# A helical minibinder for an NADPH-dependent FMN reductase-like protein

Target sequence: MPRKYLFINASAKKDGSTVECGTALLEGLESEQIHLVDYRIGFFGQSFDDDEFDAVLEKMLAADVIVLGSPVYTETMSAAARTLLERLETHPRAEELSGREFAYFIQGYGPTRLAVESTTASVRNAVEPRGARFLGAASDMVELAELREAIDSQEAEASHE

Starting binder sequence: SRIRREIERAQRALVRFLIWFGRSMAKAAGDAEEYKEYQRRKAAAYVQRLLERIARLEEEERR

Computed backbone of the complex, before any changes:
């Protein structure tokens, strides 16, 4: 059975460079794409009756590999991406992500080393303690290609089992 | 063989990257030349690493 991929777009634009990168990364793989801007997700500490974080979590749990893609907004990941991570870190069902794989990319015109390193650390800290495996991060086209090589390597290993 | 499969995987990565990079540079017409030149140098280094990987694997296969 082919592995299922979920691309989570954390950009405010549903048709911008972040989506183009995520689409290119997952070309030829069985994938679903969602846009965080389509979901009402309160930041940690808010309590909305119509909060939709659980809908996003169900999408993540249905996938084998989750790719989070964010633009650079104000020298870091988007507020949508940040909110997702903070809600995930504190969610009572977060441990159900165990065994899944996560990849991350941040894109923009020359992201700073600080933006890349700090946001990568944030993603790792949100998922690795829950038993998920972190495949890697990318901040430009070469690194995105290297991330795809990591994905393809895992696909090859799975087909030999 | 495992070595042959690794060679084919590296070759596929190379072809895929060349297509991606070509599309990316075609869309980058408005970007600053300094940033585009940095990306070209980084791309060249990556292609060289893939070619060296293929060459090493082909030598190993012949032994």
């Amino acid at each position: 059975m082919p592995r299922k991929y979920l691309f989570i777009n954390a950009s405010a634009k549903k048709d911008g460079s972040t989506v183009e990168c995520g689409t290119a990364l997952l070309e030829g793989l069985e994938s679903e794409q969602i846009h965080l801007v389509d979901y009402r997700i309160g930041f940690f500490g808010q309590s909305f009756d119509d909060d939709e974080f659980d809908a996003v979590l169900e999408k993540m749990l249905a996938a084998d590999v989750i790719v989070l893609g964010s633009p650079v907004y104000t020298e870091t990941m988007s507020a949508a991406a940040r909110t997702l991570l903070e809600r995930l870190e504190t969610h009572p069902r977060a441990e159900e992500l165990s065994g899944r794989e996560f990849a991350y990319f941040i894109q923009g015109y020359g992201p700073t080393r600080l933006a890349v390193e700090s946001t990568t650390a944030s993603v790792r800290n949100a998922v690795e303690p829950r038993g998920a495996r972190f495949l890697g991060a990318a901040s430009d086209m070469v690194e995105l290609a290297e991330l795809r090589e990591a994905i393809d390597s895992q696909e090859a290993e799975a087909s030999h089992e | 063989s495992r070595i042959r499969r690794e060679i084919e995987r590296a070759q596929r990565a190379l072809v895929r990257f060349l297509i991606w990079f070509g599309r990316s540079m075609a869309k980058a017409a408005g970007d600053a030349e300094e940033y585009k030149e940095y990306q070209r140098r980084k791309a060249a280094a990556y292609v060289q690493r893939l070619l060296e990987r293929i060459a090493r694997l082909e030598e190993e296969e012949r032994r």

The target is an NADPH-dependent FMN reductase-like domain-containing protein from Actinomycetaceae. The site follows its helix from Met141 to His160, where nonpolar residues sit among acidic ones such as Glu146, Glu149 and Asp152. It also takes in the target's Tyr109 loop and a stretch from Glu20 to Glu27.

The binder has 63 residues in two helices. All edits are to the binder, and residues numbered above 100 are always the target's. The structures here are computed, so every effect on binding is a prediction rather than a measurement.

## The ends of the target helix and the Tyr109 loop

With glutamate in place of Arg5, predicted affinity rises sharply. The starting design has no reliable placement on the target, whereas this mutant docks with Glu5, on the first helix, hydrogen-bonded to His160. An acid plausibly suits histidine better than a positive side chain does. This becomes the running best.

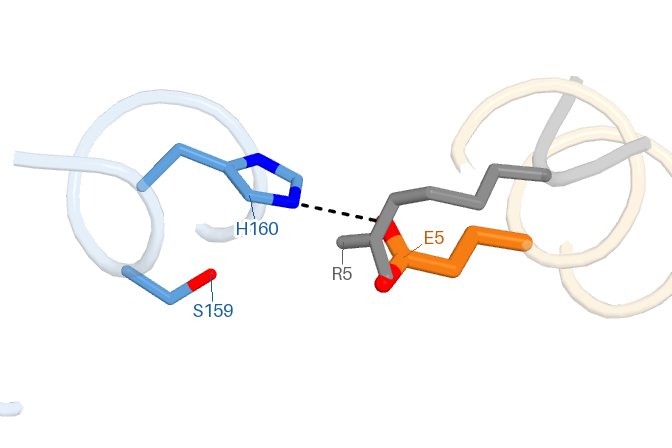
Glutamate (orange) in place of Arg5 (gray), with target Ser159 and His160 in blue. Each close-up shows one of several predicted models, with close polar atoms joined by dashes; some don't hold up in repeat predictions, and the text doesn't count them.

Glutamate in place of Gln39, on the second helix, makes predicted affinity fall steeply. Gln39 only grazes target Asp140 and Met141, yet the mutant has no dependable pose. Repulsion from Asp140 is a likely cause.

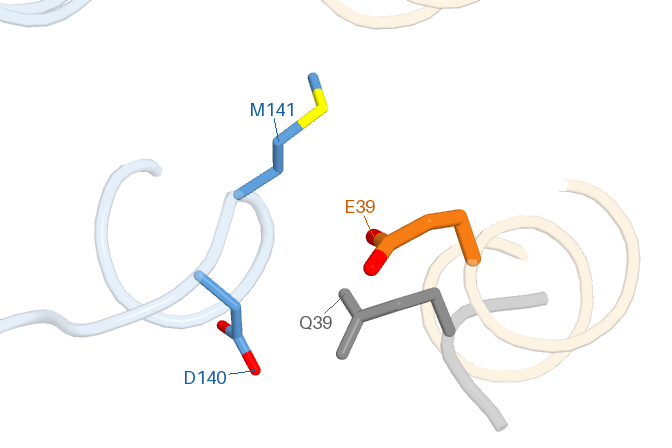
Glutamate in place of Gln39, near target Asp140 and Met141.

Alanine in place of Asp31, in the binder's loop, raises predicted affinity. Both residues rest against target Tyr109, but the backbone hydrogen bond with that tyrosine shifts from binder Ala32 to Lys27. Binder Ala28 now meets Tyr109 too, and Gln39 hydrogen-bonds to Asp140. Removing a charge may help the loop settle around the ring. The edit joins the running best.

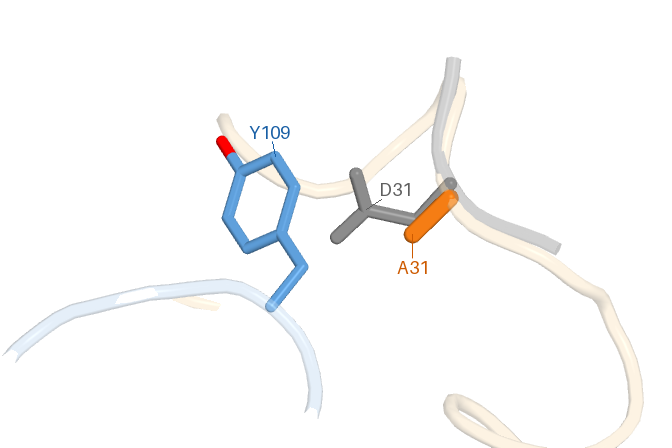
Alanine in place of Asp31, beside target Tyr109.

## Around Met141 and Glu149

Isoleucine in place of Ser24, with methionine in place of Tyr46, brings a large fall in predicted affinity. In the running best, Ser24 touches target Met141, while Tyr46 lies across Val142, Ala145, Glu146 and Glu149 and hydrogen-bonds to Glu149. The mutant cannot be placed reliably, and either edit could be responsible.

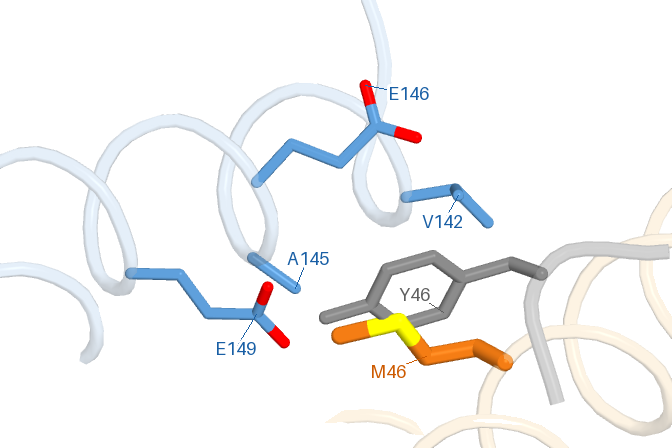
Methionine in place of Tyr46, with target Val142, Ala145, Glu146 and Glu149.

For threonine in place of Gln39 plus lysine in place of Leu50, predicted affinity falls sharply. Position 39 trades its hydrogen bond to Asp140 for contact with Met141. Lys50 forms a salt bridge with Glu149, which leucine only brushes, but binder Arg53 loses its own bridge there. Binder Lys27 also loses its bond to Tyr109.

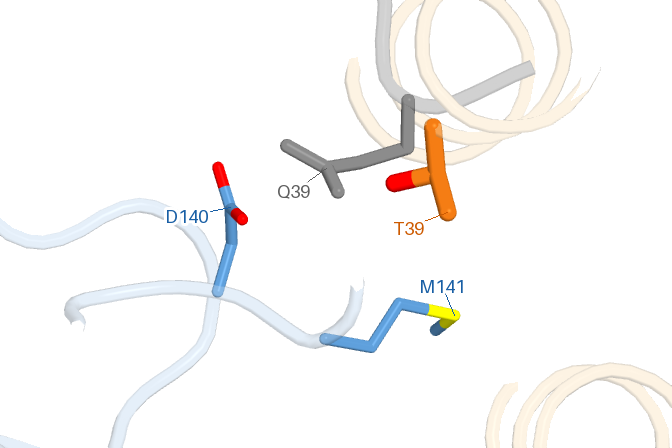
Threonine in place of Gln39, near target Asp140 and Met141.

With asparagine in place of Tyr46 and alanine in place of Arg49, predicted affinity falls far below the running best. The edits remove both the tyrosine's broad contact and the arginine's salt bridge to target Glu146, and no convincing pose remains. Their separate costs are unresolved here.

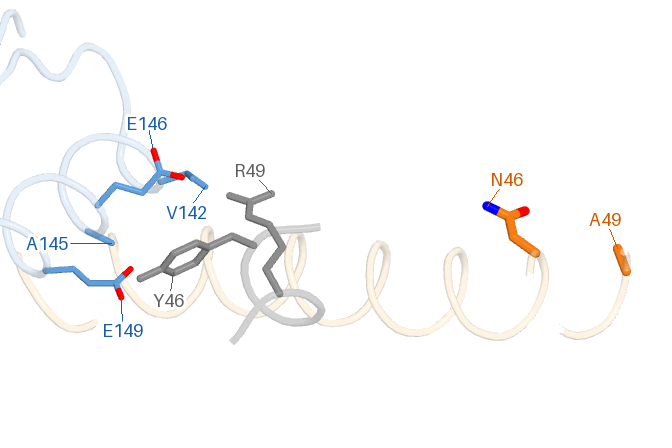
Asparagine in place of Tyr46 and alanine in place of Arg49, overlaid on the earlier pose with target Val142, Ala145, Glu146 and Glu149.

Asparagine in place of Phe21, on the first helix, leaves predicted affinity about level. The phenylalanine has no lasting target contact and the asparagine only skims Met141, so this position seems peripheral. The running best keeps Phe21.

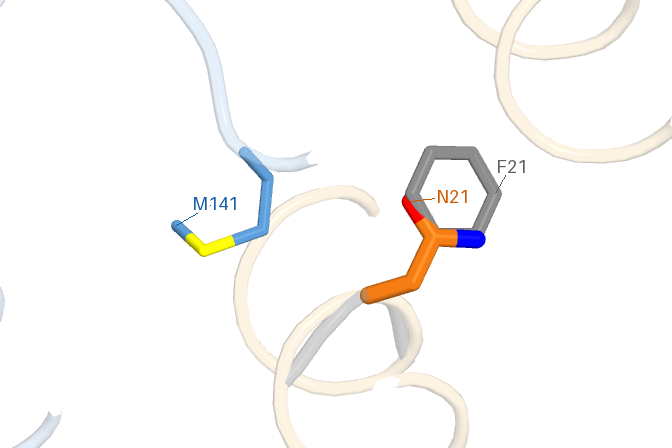
Asparagine in place of Phe21, near target Met141.

Methionine in place of Ala43, on the second helix, lowers predicted affinity greatly. Alanine scarcely reaches target Val142, while methionine presses on both Met141 and Val142. However, binder Lys27 and Ala28 lose interactions with Tyr109, and Gln39 loses its bond to Asp140. The added bulk may wedge the proteins apart.

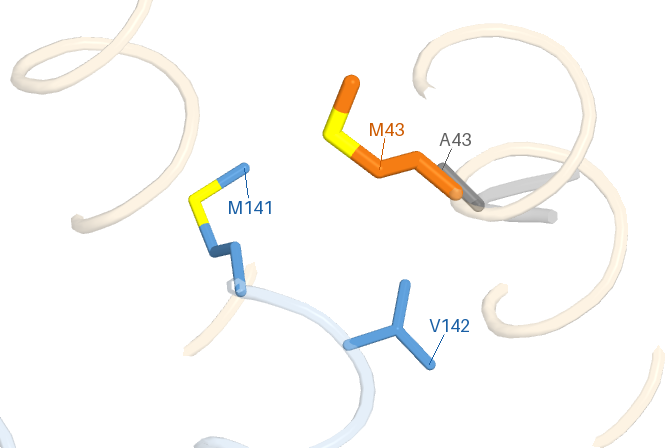
Methionine in place of Ala43, with target Met141 and Val142.

With lysine in place of Leu50 as the sole edit, predicted affinity falls steeply. Again Lys50 gains a salt bridge to target Glu149 as Arg53 loses one, and binder Arg9 leaves Asp152. The lysine appears to compete for an acid that already has a partner, which could also account for the earlier double mutant.

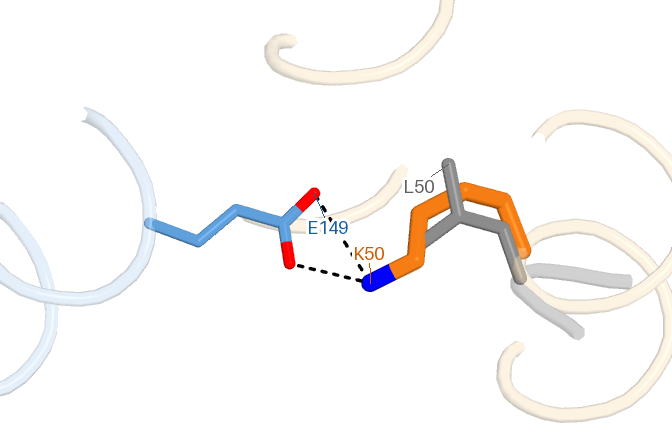
Lysine in place of Leu50, beside target Glu149.

## From Tyr109 along to His160

Glutamine in place of Glu5, together with leucine in place of Ala28, gives a large fall in predicted affinity. Gln5 keeps the hydrogen bond to His160 and Leu28 still meets Tyr109. Only binder Arg2's contact with His160 disappears, so the contacts do little to explain a fall this size.

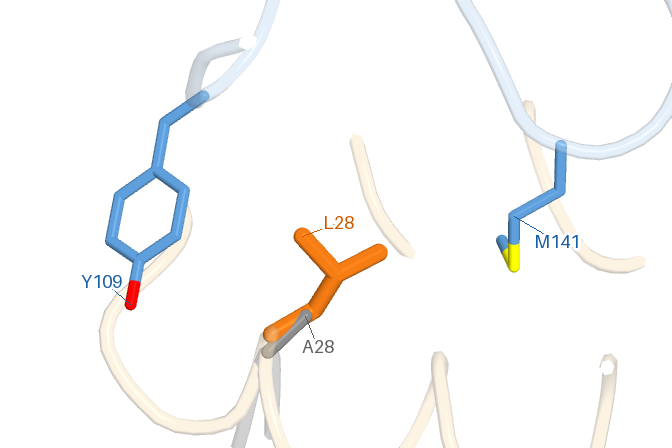
Leucine in place of Ala28, with target Tyr109 and Met141.

Given tryptophan in place of Ala43, predicted affinity falls sharply. A light touch on Val142 gives way to packing against Met141, while binder Ala28 and Tyr35 both come off Tyr109. As with methionine, a large residue here seems to disturb the hold on the target's loop.

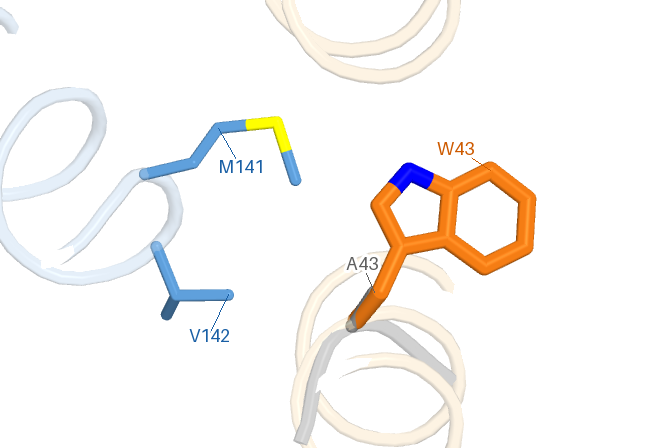
Tryptophan in place of Ala43, with target Met141 and Val142.

Isoleucine in place of Ala13 lowers predicted affinity. Alanine sits against target Glu149, which the larger isoleucine hardly contacts. Binder Arg2 and Glu5 lose His160, and Arg16 loses its packing against Arg148, suggesting that the branched side chain displaces the first helix.

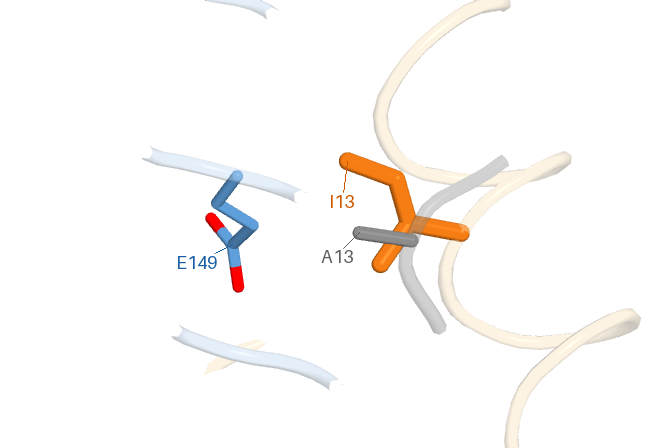
Isoleucine in place of Ala13, beside target Glu149.

With valine in place of Arg9, one helical turn away, predicted affinity falls. Arginine lies along target Asp152 and Ala156, whereas valine makes no consistent contact, and binder Arg2 and Glu5 lose His160. Length and positive charge probably both suit this acidic stretch.

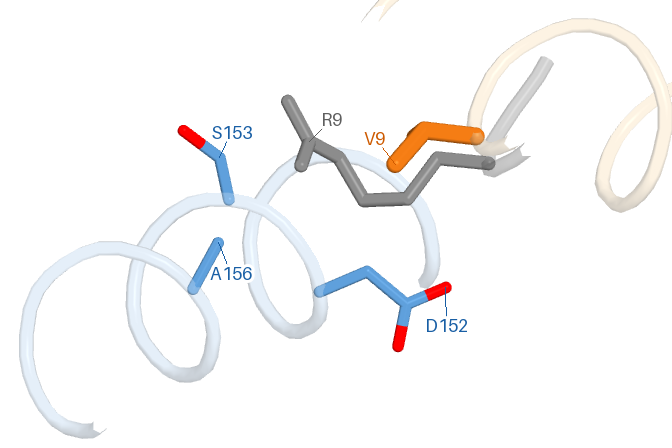
Valine in place of Arg9, with target Asp152, Ser153 and Ala156.

## The target helix and its flanks

Threonine in place of Tyr46 makes predicted affinity fall steeply. No trustworthy pose remains, so losing this tyrosine can by itself unsettle the model. Threonine has a hydroxyl but presumably lacks the reach to cover Val142, Ala145 and Glu146 while bonding to Glu149. The earlier methionine and asparagine likewise lack a hydroxyl-tipped ring.

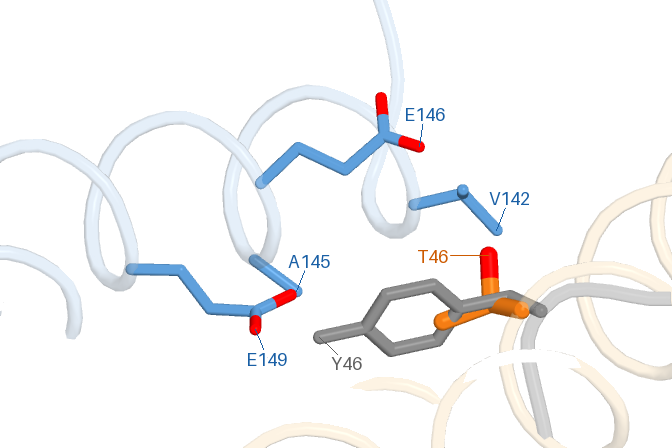
Threonine in place of Tyr46, overlaid on the earlier pose with target Val142, Ala145, Glu146 and Glu149.

For lysine in place of Trp20 with methionine in place of Leu50, the fall in predicted affinity is large. Binder Trp20 covers a nonpolar patch of target Ala24, Leu25, Met141, Leu144 and Ala145. Lysine retains only Ala24 and adds a salt bridge to target Glu27, while binder Glu5, Ala13 and Arg16 lose contacts. Met50 grazes Glu149 much as leucine does. Lost hydrophobic burial is the likelier cause, though neither edit is isolated.

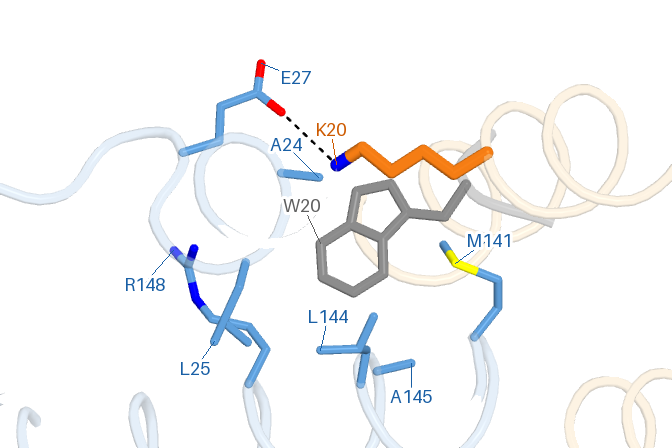
Lysine in place of Trp20, with target Ala24, Leu25, Glu27, Met141, Leu144, Ala145 and Arg148.

Arginine in place of Glu5 restores the starting residue, and predicted affinity falls. The hydrogen bond to His160 gives way to a faint contact with Glu161. Binder Arg2 also loses His160 and Arg9 loses Asp152, consistent with Glu5 steadying this end of the first helix.

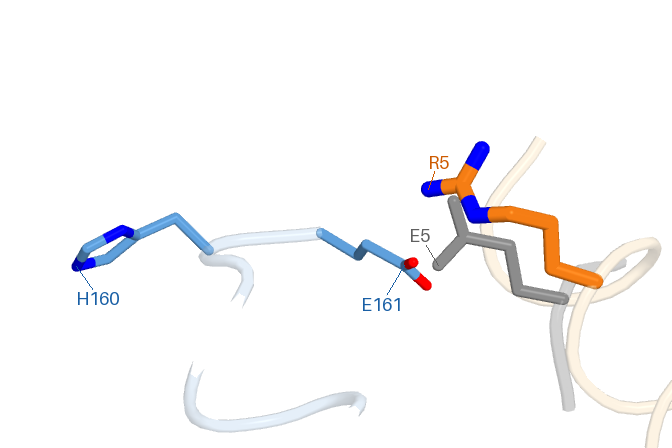
Arginine in place of Glu5, near target His160 and Glu161.

With tyrosine in place of Ser24 and arginine in place of Tyr38, predicted affinity rises. Serine touches only Met141, whereas Tyr24 spans Met141 and Tyr109, although binder Gln39 loses its bond to Asp140. Neither residue at position 38 keeps contact with the target. The new aromatic packing is a plausible explanation, but the edits are not tested apart. Both enter the running best.

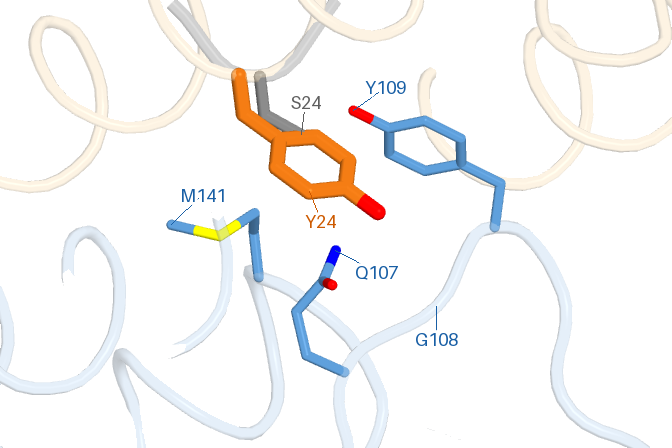
Tyrosine in place of Ser24, with target Gln107, Gly108, Tyr109 and Met141.

Glycine in place of Leu50 lowers predicted affinity. Leucine's slight contact with Glu149 vanishes, as do binder Arg53's salt bridge to Glu149 and Arg9's contact with Ala156. Glycine may loosen the helix. Since lysine here costs the same bridge, leucine may help position Arg53.

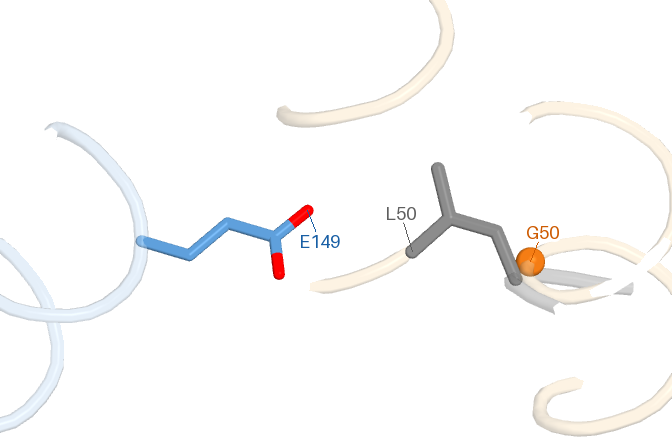
Glycine in place of Leu50, near target Glu149.

## The whole interface

The best design overall has glutamate in place of Arg5, tyrosine in place of Ser24, alanine in place of Asp31 and arginine in place of Tyr38. Its interface is modelled with confidence, and its predicted affinity is far above that of the start.

Its sequence: SRIREEIERAQRALVRFLIWFGRYMAKAAGAAEEYKERQRRKAAAYVQRLLERIARLEEEERR

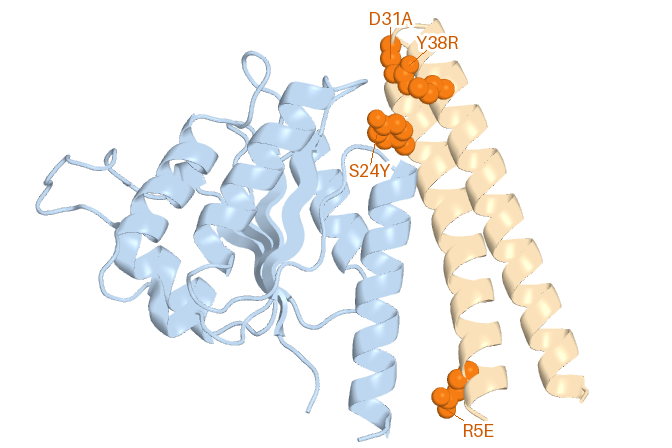
The whole final complex, with the target pale blue, the binder pale orange and side chains that differ from the start as orange spheres.

The predictions favor an aromatic center on the binder. Tyr46 has the clearest support, with Phe17 and Trp20 covering the nonpolar surface around target Met141 and Ala145, and Tyr24 extending to Tyr109. The case for Trp20 and Tyr24 rests on paired edits, and that for Phe17 on contacts alone. Beside Tyr109, alanine is preferred to aspartate at binder position 31.

Around that center, they favor complementary polar side chains: binder Glu5 for His160 and a long Arg9 along Asp152. Binder Arg2, Arg16, Lys27, Lys42, Arg49 and Arg53 all pair with target acids in the model.

They also favor keeping binder positions 13 and 43 small and retaining Leu50, while avoiding an acid at 39, arginine at 5 and the loss of the ring at 46. On this target, a new contact that displaces existing ones can lower predicted affinity.